How does a small protein grip a β-sheet surface where greasy side chains lie among charged ones? That is the problem posed by this site on the phenylacetic acid degradation protein from Corynebacterium. Covering a nonpolar patch is generally favorable, but taking water away from a neighboring charge is costly unless a new partner replaces it.

Target sequence: MTTEHPILAPGVAEGPEFTHVRTMFDGDRATAEIGAKITALDAGTCEGHFTIRPEMCNGHGTAQGGYLYMFADSIFAGACNSGGDLAVAAHNSIHYIAPAFEGDVVDGVGITRQAWGRNGVVDVTLSIKGKPIAEFRGTFRVLPSKPQNRNA

Starting minibinder, 79 residues: QPRWRLTRVRRVRIDGVWITFSLFRARGRDSRRIRVRVSARQRELLDARARAELAERIARAARAEGAADVDELLADVLR

Predicted complex (target, then binder):
């Protein structure tokens, strides 16, 4: 009955306005597999962290950028879906600033920067011990109030 | 529980640590209420003096947003 969610920390996304966000993360095996935790999510923002494991690193001991991208994408998805409406990604980019190494805890903070009509932009900053290591920008589109007829 | 709207984000550097804090305004009839959130993980990187500096920067941003009771807001954030 009181099972800890593999991604969402206790208290996160618990209101009825977040049902679609909880459904999205309930099925997100990729985010769960990297051990990411979402620690805050509301009103166009999302925060979380994960720890770099040895199998995420290349032969030089630095984390593969794909893991950082995937984590940033999860934070982005949390942020753009925290506005009460279902939203999907349209376009994403990332700039890598500094390396991450095995054992580093990567923090992510995702913030909706602008929204207009059904569109919006979210910035995600990844950092280690308060030092930025990557900047991610994603654009999203809120789905129509009558969604396209589709099964999951 | 009121619905919240993100109204402002600030990034500040304190003792070499970048801190992001977000201000939210309540929707509806309580729209003058302001709430602030700062990552617990980021806050834990700061000692007591640096947390006092963070509190002052939060207070300044909250006043600029028209917060009615900054002391109450800070008590909630810095618990």
């Amino acid at each position: 009955m009181t099972t800890e969610h593999p991604i969402l920390a206790p208290g996160v996304a618990e209101g009825p306005e977040f049902t679609h966000v909880r459904t999205m993360f309930d099925g997100d095996r990729a985010t769960a597999e990297i051990g990411a935790k979402i620690t805050a999510l509301d009103a166009g923002t999302c925060e979380g962290h994960f720890t770099i494991r040895p199998e995420m690193c290349n032969g030089h001991g630095t984390a593969q950028g794909g893991y950082l991208y995937m984590f940033a994408d999860s934070i982005f998805a949390g942020a753009c879906n925290s506005g009460g409406d279902l939203a999907v990604a349209a376009h994403n980019s990332i700039h890598y600033i500094a390396p991450a190494f095995e054992g580093d805890v990567v923090d992510g903070v995702g913030i909706t920067r602008q929204a207009w009509g059904r569109n919006g932009v979210v910035d995600v900053t990844l950092s280690i011990k308060g030092k930025p290591i990557a900047e991610f920008r994603g654009t999203f589109r809120v789905l129509p109030s009558k969604p396209q007829n589709r099964n999951a | 529980q009121p619905r919240w709207r993100l109204t402002r984000v600030r990034r500040v550097r304190i003792d070499g640590v970048w801190i992001t804090f977000s201000l939210f305004r309540a929707r509806g009839r309580d729209s003058r209420r302001i709430r602030v959130r700062v990552s617990a993980r980021q806050r834990e990187l700061l000692d007591a003096r640096a947390r006092a500096e963070l509190a002052e920067r939060i207070a300044r941003a909250a006043r600029a947003e028209g917060a009615a009771d900054v002391d109450e807001l800070l008590a909630d954030v810095l618990r």

All structures and shifts in binding described here are computed from modelled complexes, not measured.

At the start, the binder's strands lay Leu6, Val9, Thr20 and Phe24 across target Ala43, Thr45, Val109 and Ile111. Binder Arg11, Arg37 and Arg41 form salt bridges with target Glu135, Glu47 and Asp107, respectively. Below, residues belong to the binder unless marked as the target's.

## Candidate 1

What happens with G16A in a loop and R35Q in the third strand?

The pair is predicted to be severely damaging. Gly16 originally grazes target Gly130 and Arg35 has no steady partner, yet the changed binder cannot be reliably placed. The loop may need glycine's flexibility, but neither change is isolated.

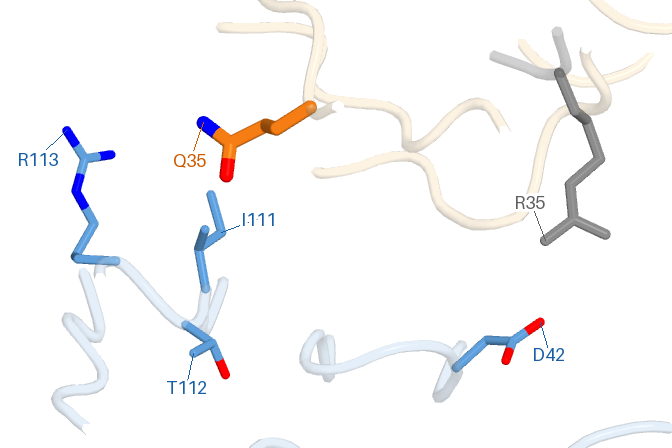
R35Q, overlaid on the earlier pose near target Asp42 and Arg113, with the old side chain gray, the new one orange and target residues blue. These views use one predicted model apiece and draw its polar contacts as dashes; the text counts only contacts that most of the models share.

## Candidate 2

What does reversing a first-strand charge with R13E do?

It is predicted to diminish binding. Arg13 has no lasting target contact, so the contacts do not explain why the pose becomes uncertain.

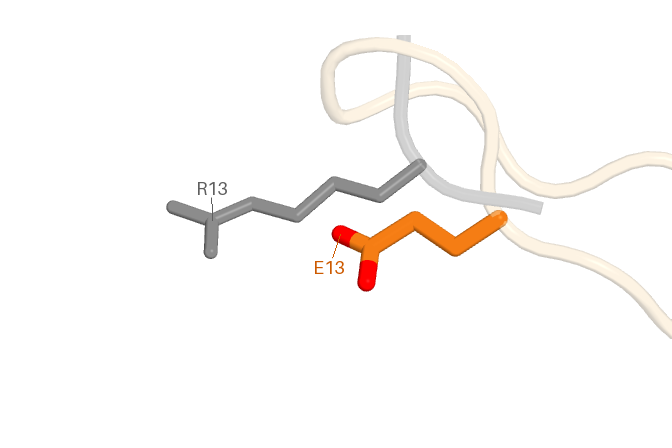
R13E, overlaid on the earlier pose, with no target residue near enough to draw.

## Candidate 3

How do the strand changes L6S and R37H fare?

They are predicted to diminish binding sharply. Leu6 rests on target Thr45, while Arg37 touches target Ala40, hydrogen-bonds to target Thr45 and pairs with target Glu47. No dependable pose remains, perhaps because serine offers little nonpolar surface and histidine is short and mostly neutral.

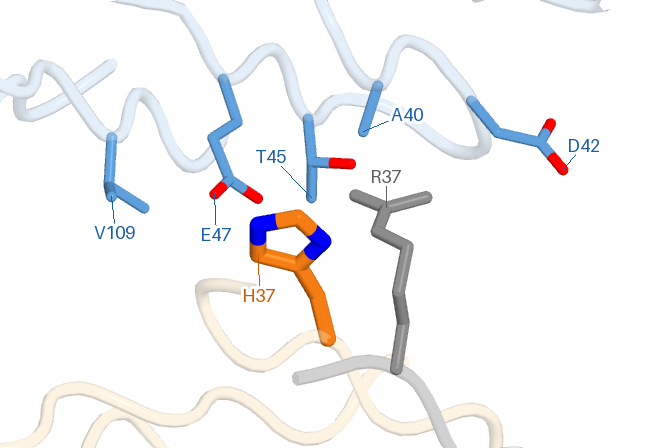
R37H beside target Ala40, Thr45 and Glu47.

## Candidate 4

What follows from W18L in the second strand and R27E in a loop?

This combination is predicted to be advantageous and is carried forward. Leu18 gives up tryptophan's contact with target Pro132 but keeps the backbone hydrogen bond to target Gly130, suggesting that the large ring is dispensable. Position 27 has no steady target contact in either form, and the source of the gain is unclear.

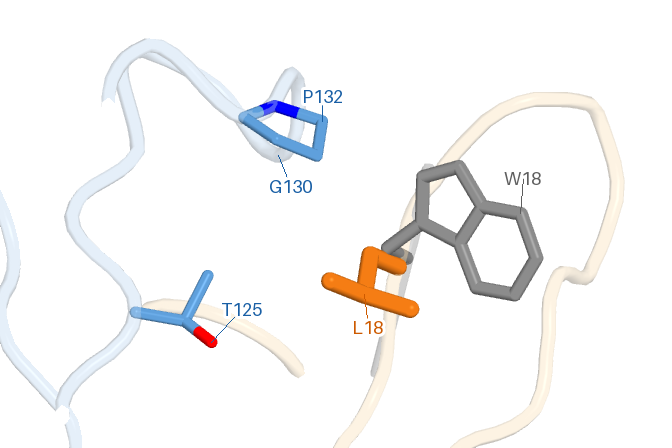
W18L near target Gly130 and Pro132.

## Candidate 5

How does the design respond to R37K, which keeps a positive charge, with L45M in the first helix?

The predicted effect is very damaging. Previously, Arg37 engages target Ala40, Thr45 and Glu47, and Leu45 leans on target Lys129; afterward, no convincing complex emerges. Side-chain shape may matter at either position.

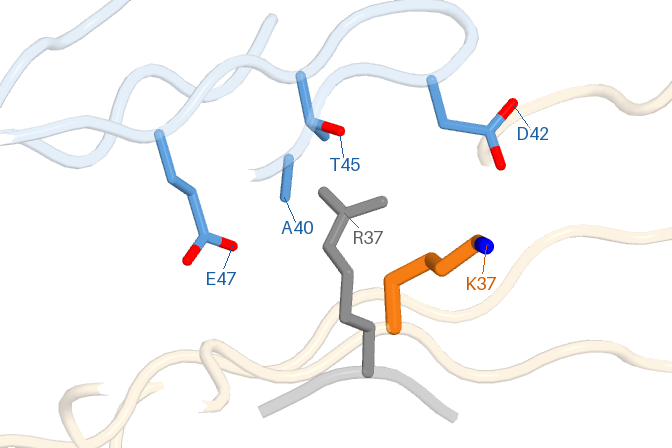
R37K among target Ala40, Asp42, Thr45 and Glu47.

## Candidate 6

What comes of S22V in the second strand?

It is predicted to boost binding and joins the best design so far. Serine brushes target Thr45 and Ile111, whereas valine brushes only the latter. With no new contact to credit, a plausible reason is that valine favors β-strands and suits a nonpolar neighbor.

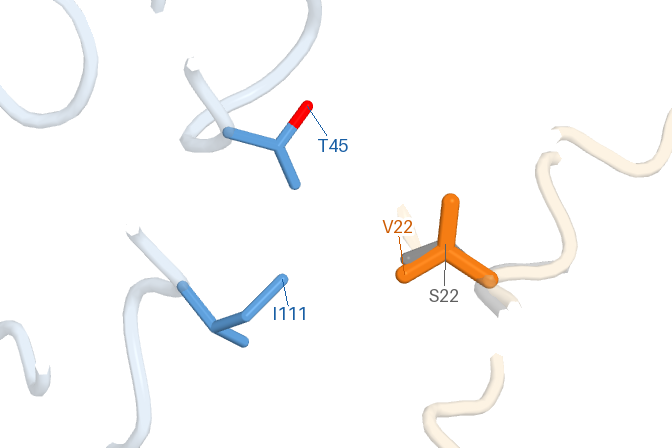
S22V beside target Thr45 and Ile111.

## Candidate 7

Does T7V in the first strand make a difference?

It is predicted to be tolerated, without gain, and is not kept. Neither of these similarly shaped side chains steadily meets the target.

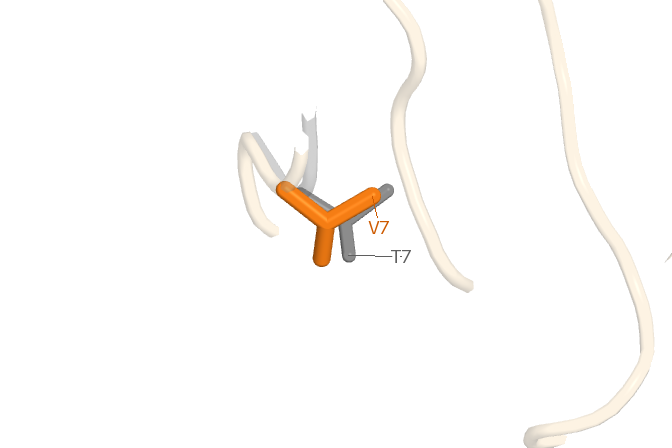
T7V, with no target residue close enough to show.

## Candidate 8

What is the effect of F24I in the second strand with R41L in the first helix?

Together they are predicted to diminish binding greatly. Phe24 covers target Ala43 and Thr45, and Arg41 lies against target His49 and Val105 while pairing with target Asp107. The changes remove an aromatic ring and a charge, and either loss could explain why the pose is no longer reliable.

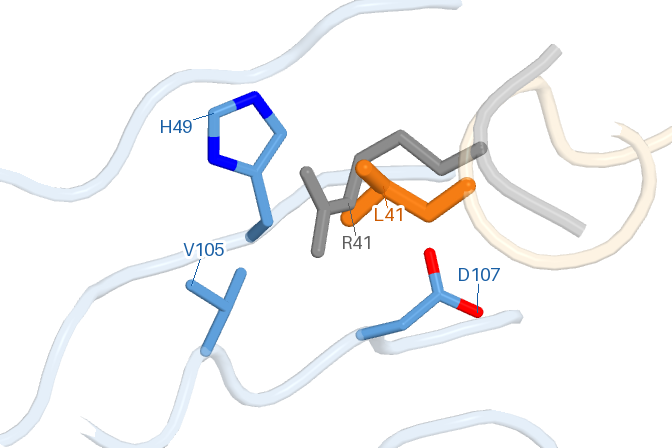
R41L facing target His49, Val105 and Asp107.

## Candidate 9

What about A61D and L74V, in the second and third helices?

They are predicted to be advantageous, and both are retained. Neither position steadily touches the target before or after, so the contacts leave this gain unexplained.

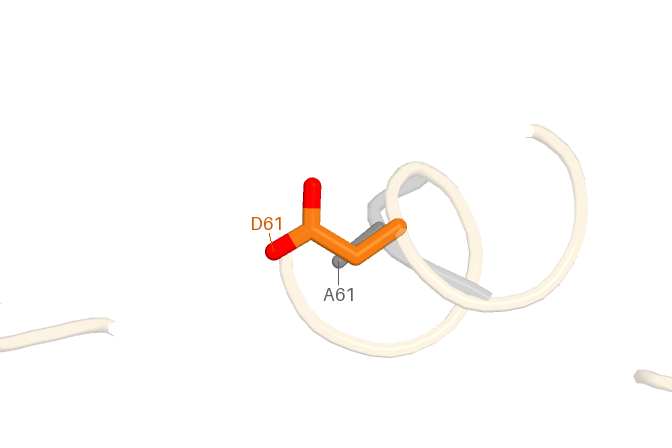
A61D, with no target residue in drawing range.

## Candidate 10

How do R11Y in the first strand and V36A in the third perform together?

The pair is predicted to be tolerated but is not adopted. The salt bridge to target Glu135 gives way to glancing tyrosine contacts with target Ile111, Arg113 and Asp123. Position 36 has no steady partner, while Thr20 gains packing against target Ile111.

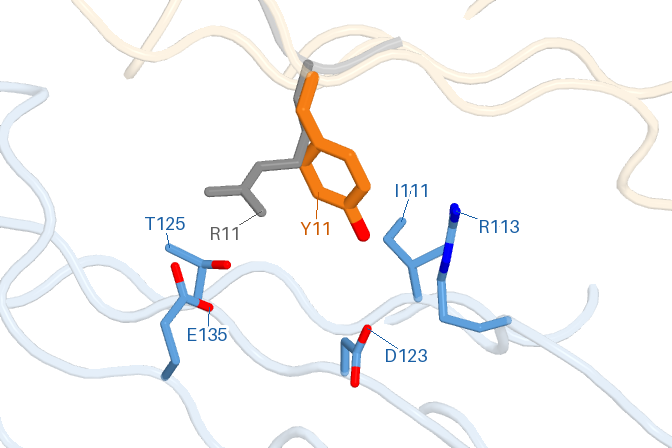
R11Y near target Ile111, Arg113, Asp123 and Glu135.

## Candidate 11

What does R11Y do alone?

Predicted binding is about level, so Arg11 stays. Tyrosine skims target Ile111 and Arg113 in place of the bridge to target Glu135, which suggests that this charge pair is replaceable.

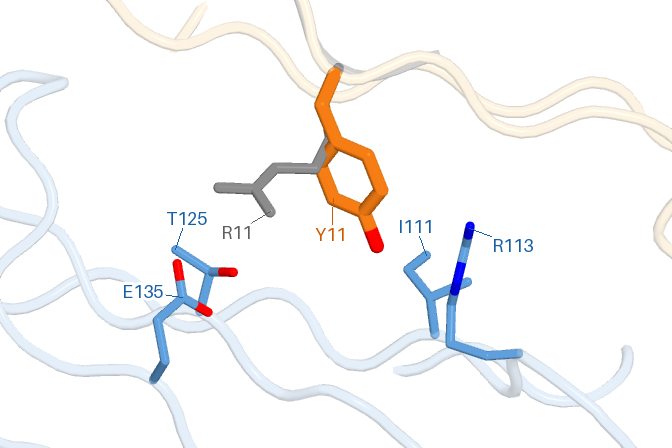
R11Y beside target Ile111, Arg113 and Glu135.

## Candidate 12

And V36A alone?

It too is predicted to be tolerated and is set aside. Ala36, like valine, makes no steady target contact, but Thr20 again settles against target Ile111. That contact thus follows V36A, without evident benefit.

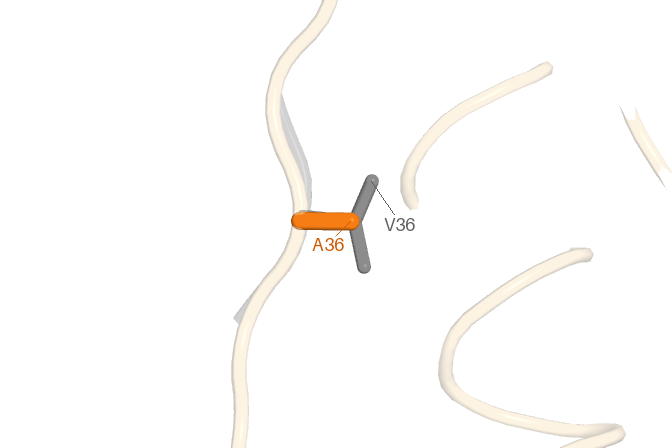
V36A, with no target residue near enough to appear.

## Candidate 13

What results from L6P with the loop change S39Q?

This candidate is predicted to be highly damaging. Position 6 shifts its contact from target Thr45 to target Ala43. Where Ser39 only grazes target Glu47, glutamine presses on target Glu47 and Val109 and hydrogen-bonds to the backbone of target Gly48. Proline, lacking a backbone NH, may disturb the first strand, though glutamine could also contribute to the loss.

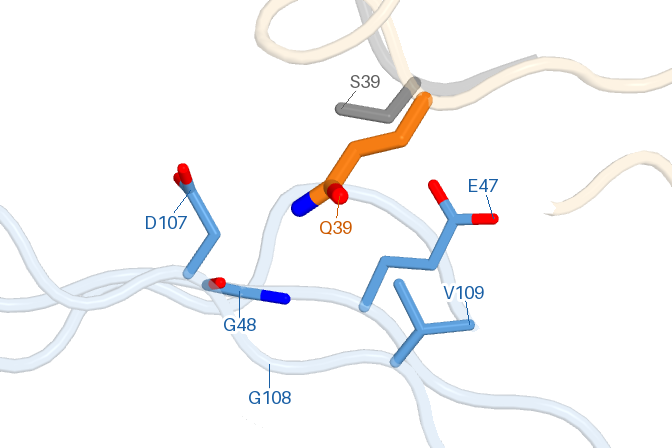
S39Q near target Glu47, Gly48 and Val109.

## Candidate 14

How does R13E fare alongside S39Y?

The two are predicted to diminish binding steeply. Position 13 loses what is by now a faint contact with target Pro132. Tyr39 lies against target Glu47 and Val109 and hydrogen-bonds to target Thr45, while Arg37 loses its bonds to target Thr45 and Glu47. The bulky ring appears to compete for the arginine's partners.

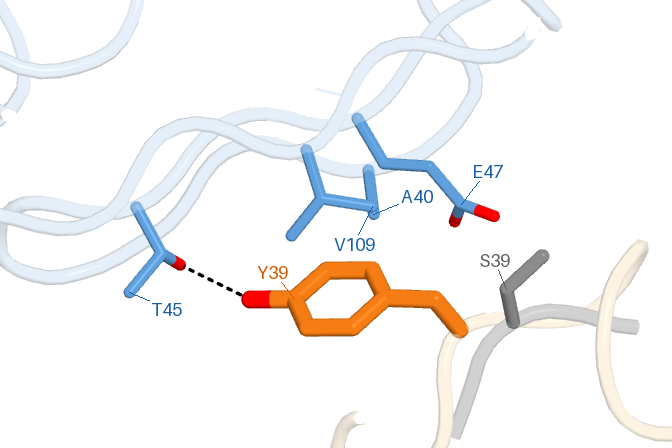
S39Y among target Ala40, Thr45, Glu47 and Val109.

## Candidate 15

What if the first helix carries R41Q and L45I?

The changes are predicted to be strongly damaging. Arg41 had target His49, Val105 and Asp107 as partners, and Leu45 had target Lys129, but the new binder finds no trustworthy placement. Glutamine cannot form the salt bridge, a likely cause, although β-branched isoleucine may also suit the helix less well.

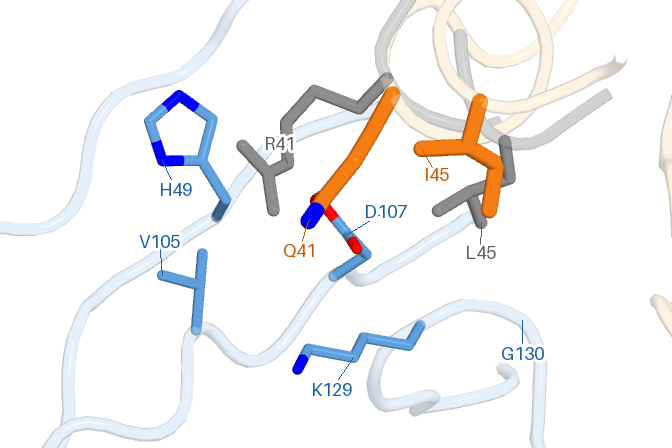
R41Q and L45I, overlaid on the earlier pose near target His49, Asp107 and Lys129.

## Candidate 16

What happens when R13E accompanies S39N?

This pairing is predicted to boost binding and becomes the best design so far. Asn39 replaces serine's light touch with a hydrogen bond to target Glu47 and packing against target Glu47 and Val109. Arg11 gains a hydrogen bond to target Thr125, and position 13 no longer brushes target Pro132.

Only position 39 differs from candidate 14, so the predictions prefer asparagine to tyrosine here, probably because it reaches the target without displacing Arg37.

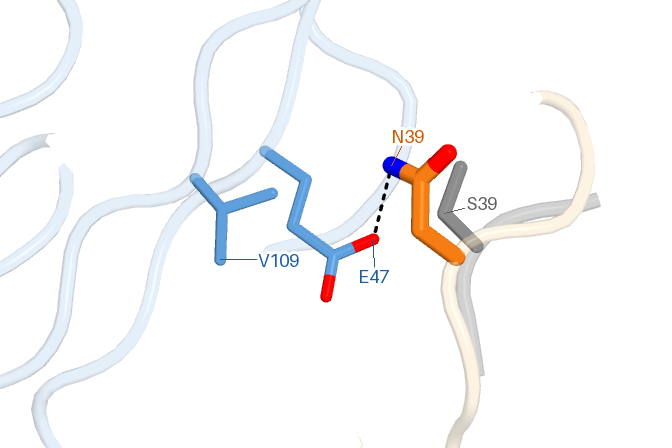
S39N beside target Glu47 and Val109.

## Candidate 17

How do two tyrosines, V9Y in the first strand and N39Y, affect the design?

They are predicted to be severely damaging. Tyr9 keeps valine's contact with target Ile111 and adds packing and a hydrogen bond to target Arg113. Tyr39 still touches target Glu47 and Val109, but trades the hydrogen bond to that glutamate for bonds to target Asp107 and the backbone of target Gly48. Arg35 loses a salt bridge it has acquired with target Asp42. Fitting the rings may cost more than their new contacts return.

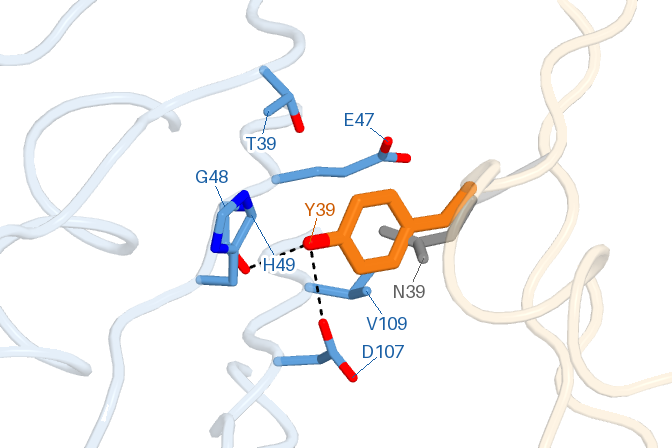
N39Y near target Glu47, Gly48, Asp107 and Val109.

## Candidate 18

What does R37K do by itself?

It is predicted to diminish binding greatly. Lysine pairs with target Asp42, abandoning arginine's contacts with target Ala40, Thr45 and Glu47. Positive charge alone seems insufficient: arginine's broad guanidinium group can bond to neighboring partners in a way that lysine's compact tip may not reproduce.

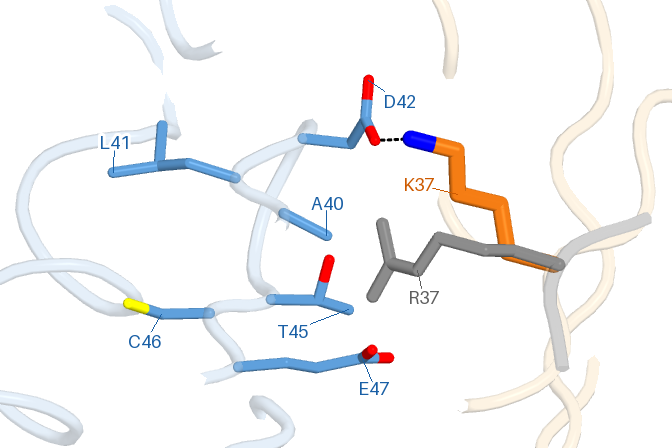
R37K with target Ala40, Asp42, Thr45 and Glu47.

## Candidate 19

What follows from restoring two starting residues with L18W and N39S?

The reversal is predicted to be damaging. Trp18 keeps the backbone bond to target Gly130 and regains target Pro132, but Ser39 merely grazes target Glu47, and Arg11 loses its bond to target Thr125. Losing asparagine's contacts is a plausible cause, though the two changes are not separated.

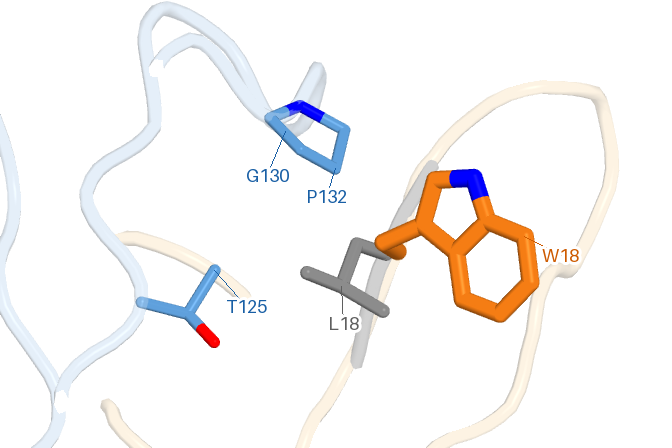
L18W near target Thr125, Gly130 and Pro132.

## What this target wants

The best design overall is candidate 16, which carries R13E, W18L, S22V, R27E, S39N, A61D and L74V and is predicted to bind far better than the start.

Final sequence: QPRWRLTRVRRVEIDGVLITFVLFRAEGRDSRRIRVRVNARQRELLDARARAELAERIARDARAEGAADVDELVADVLR

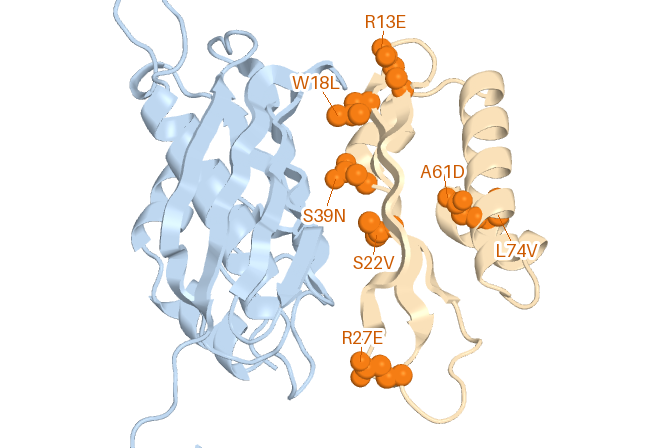
The final complex, with the target pale blue, the binder pale orange and side chains that differ from the start as orange spheres.

The predictions most clearly favor arginine at position 37, spanning target Ala40, Thr45 and Glu47. Beside it, they favor a compact amide, Asn39, against target Glu47 and Val109. Arg41 on target Asp107 also appears important, although it is only ever changed in pairs, whereas Arg11 can give way to tyrosine.

Around these polar contacts, the favored design keeps nonpolar packing: Leu6 and Phe24 around target Thr45, Val9 and Val22 by target Ile111, and Leu45 on target Lys129. Of these, only Val22 is tested alone. At position 18, leucine suffices, since the bond to target Gly130 uses the backbone.

The predictions argue against lysine at 37 and, less certainly because the changes come in pairs, against tyrosine at 39, neutral residues at 41, and serine or proline at 6. They favor new contacts that leave the existing network intact over bulky additions that displace it.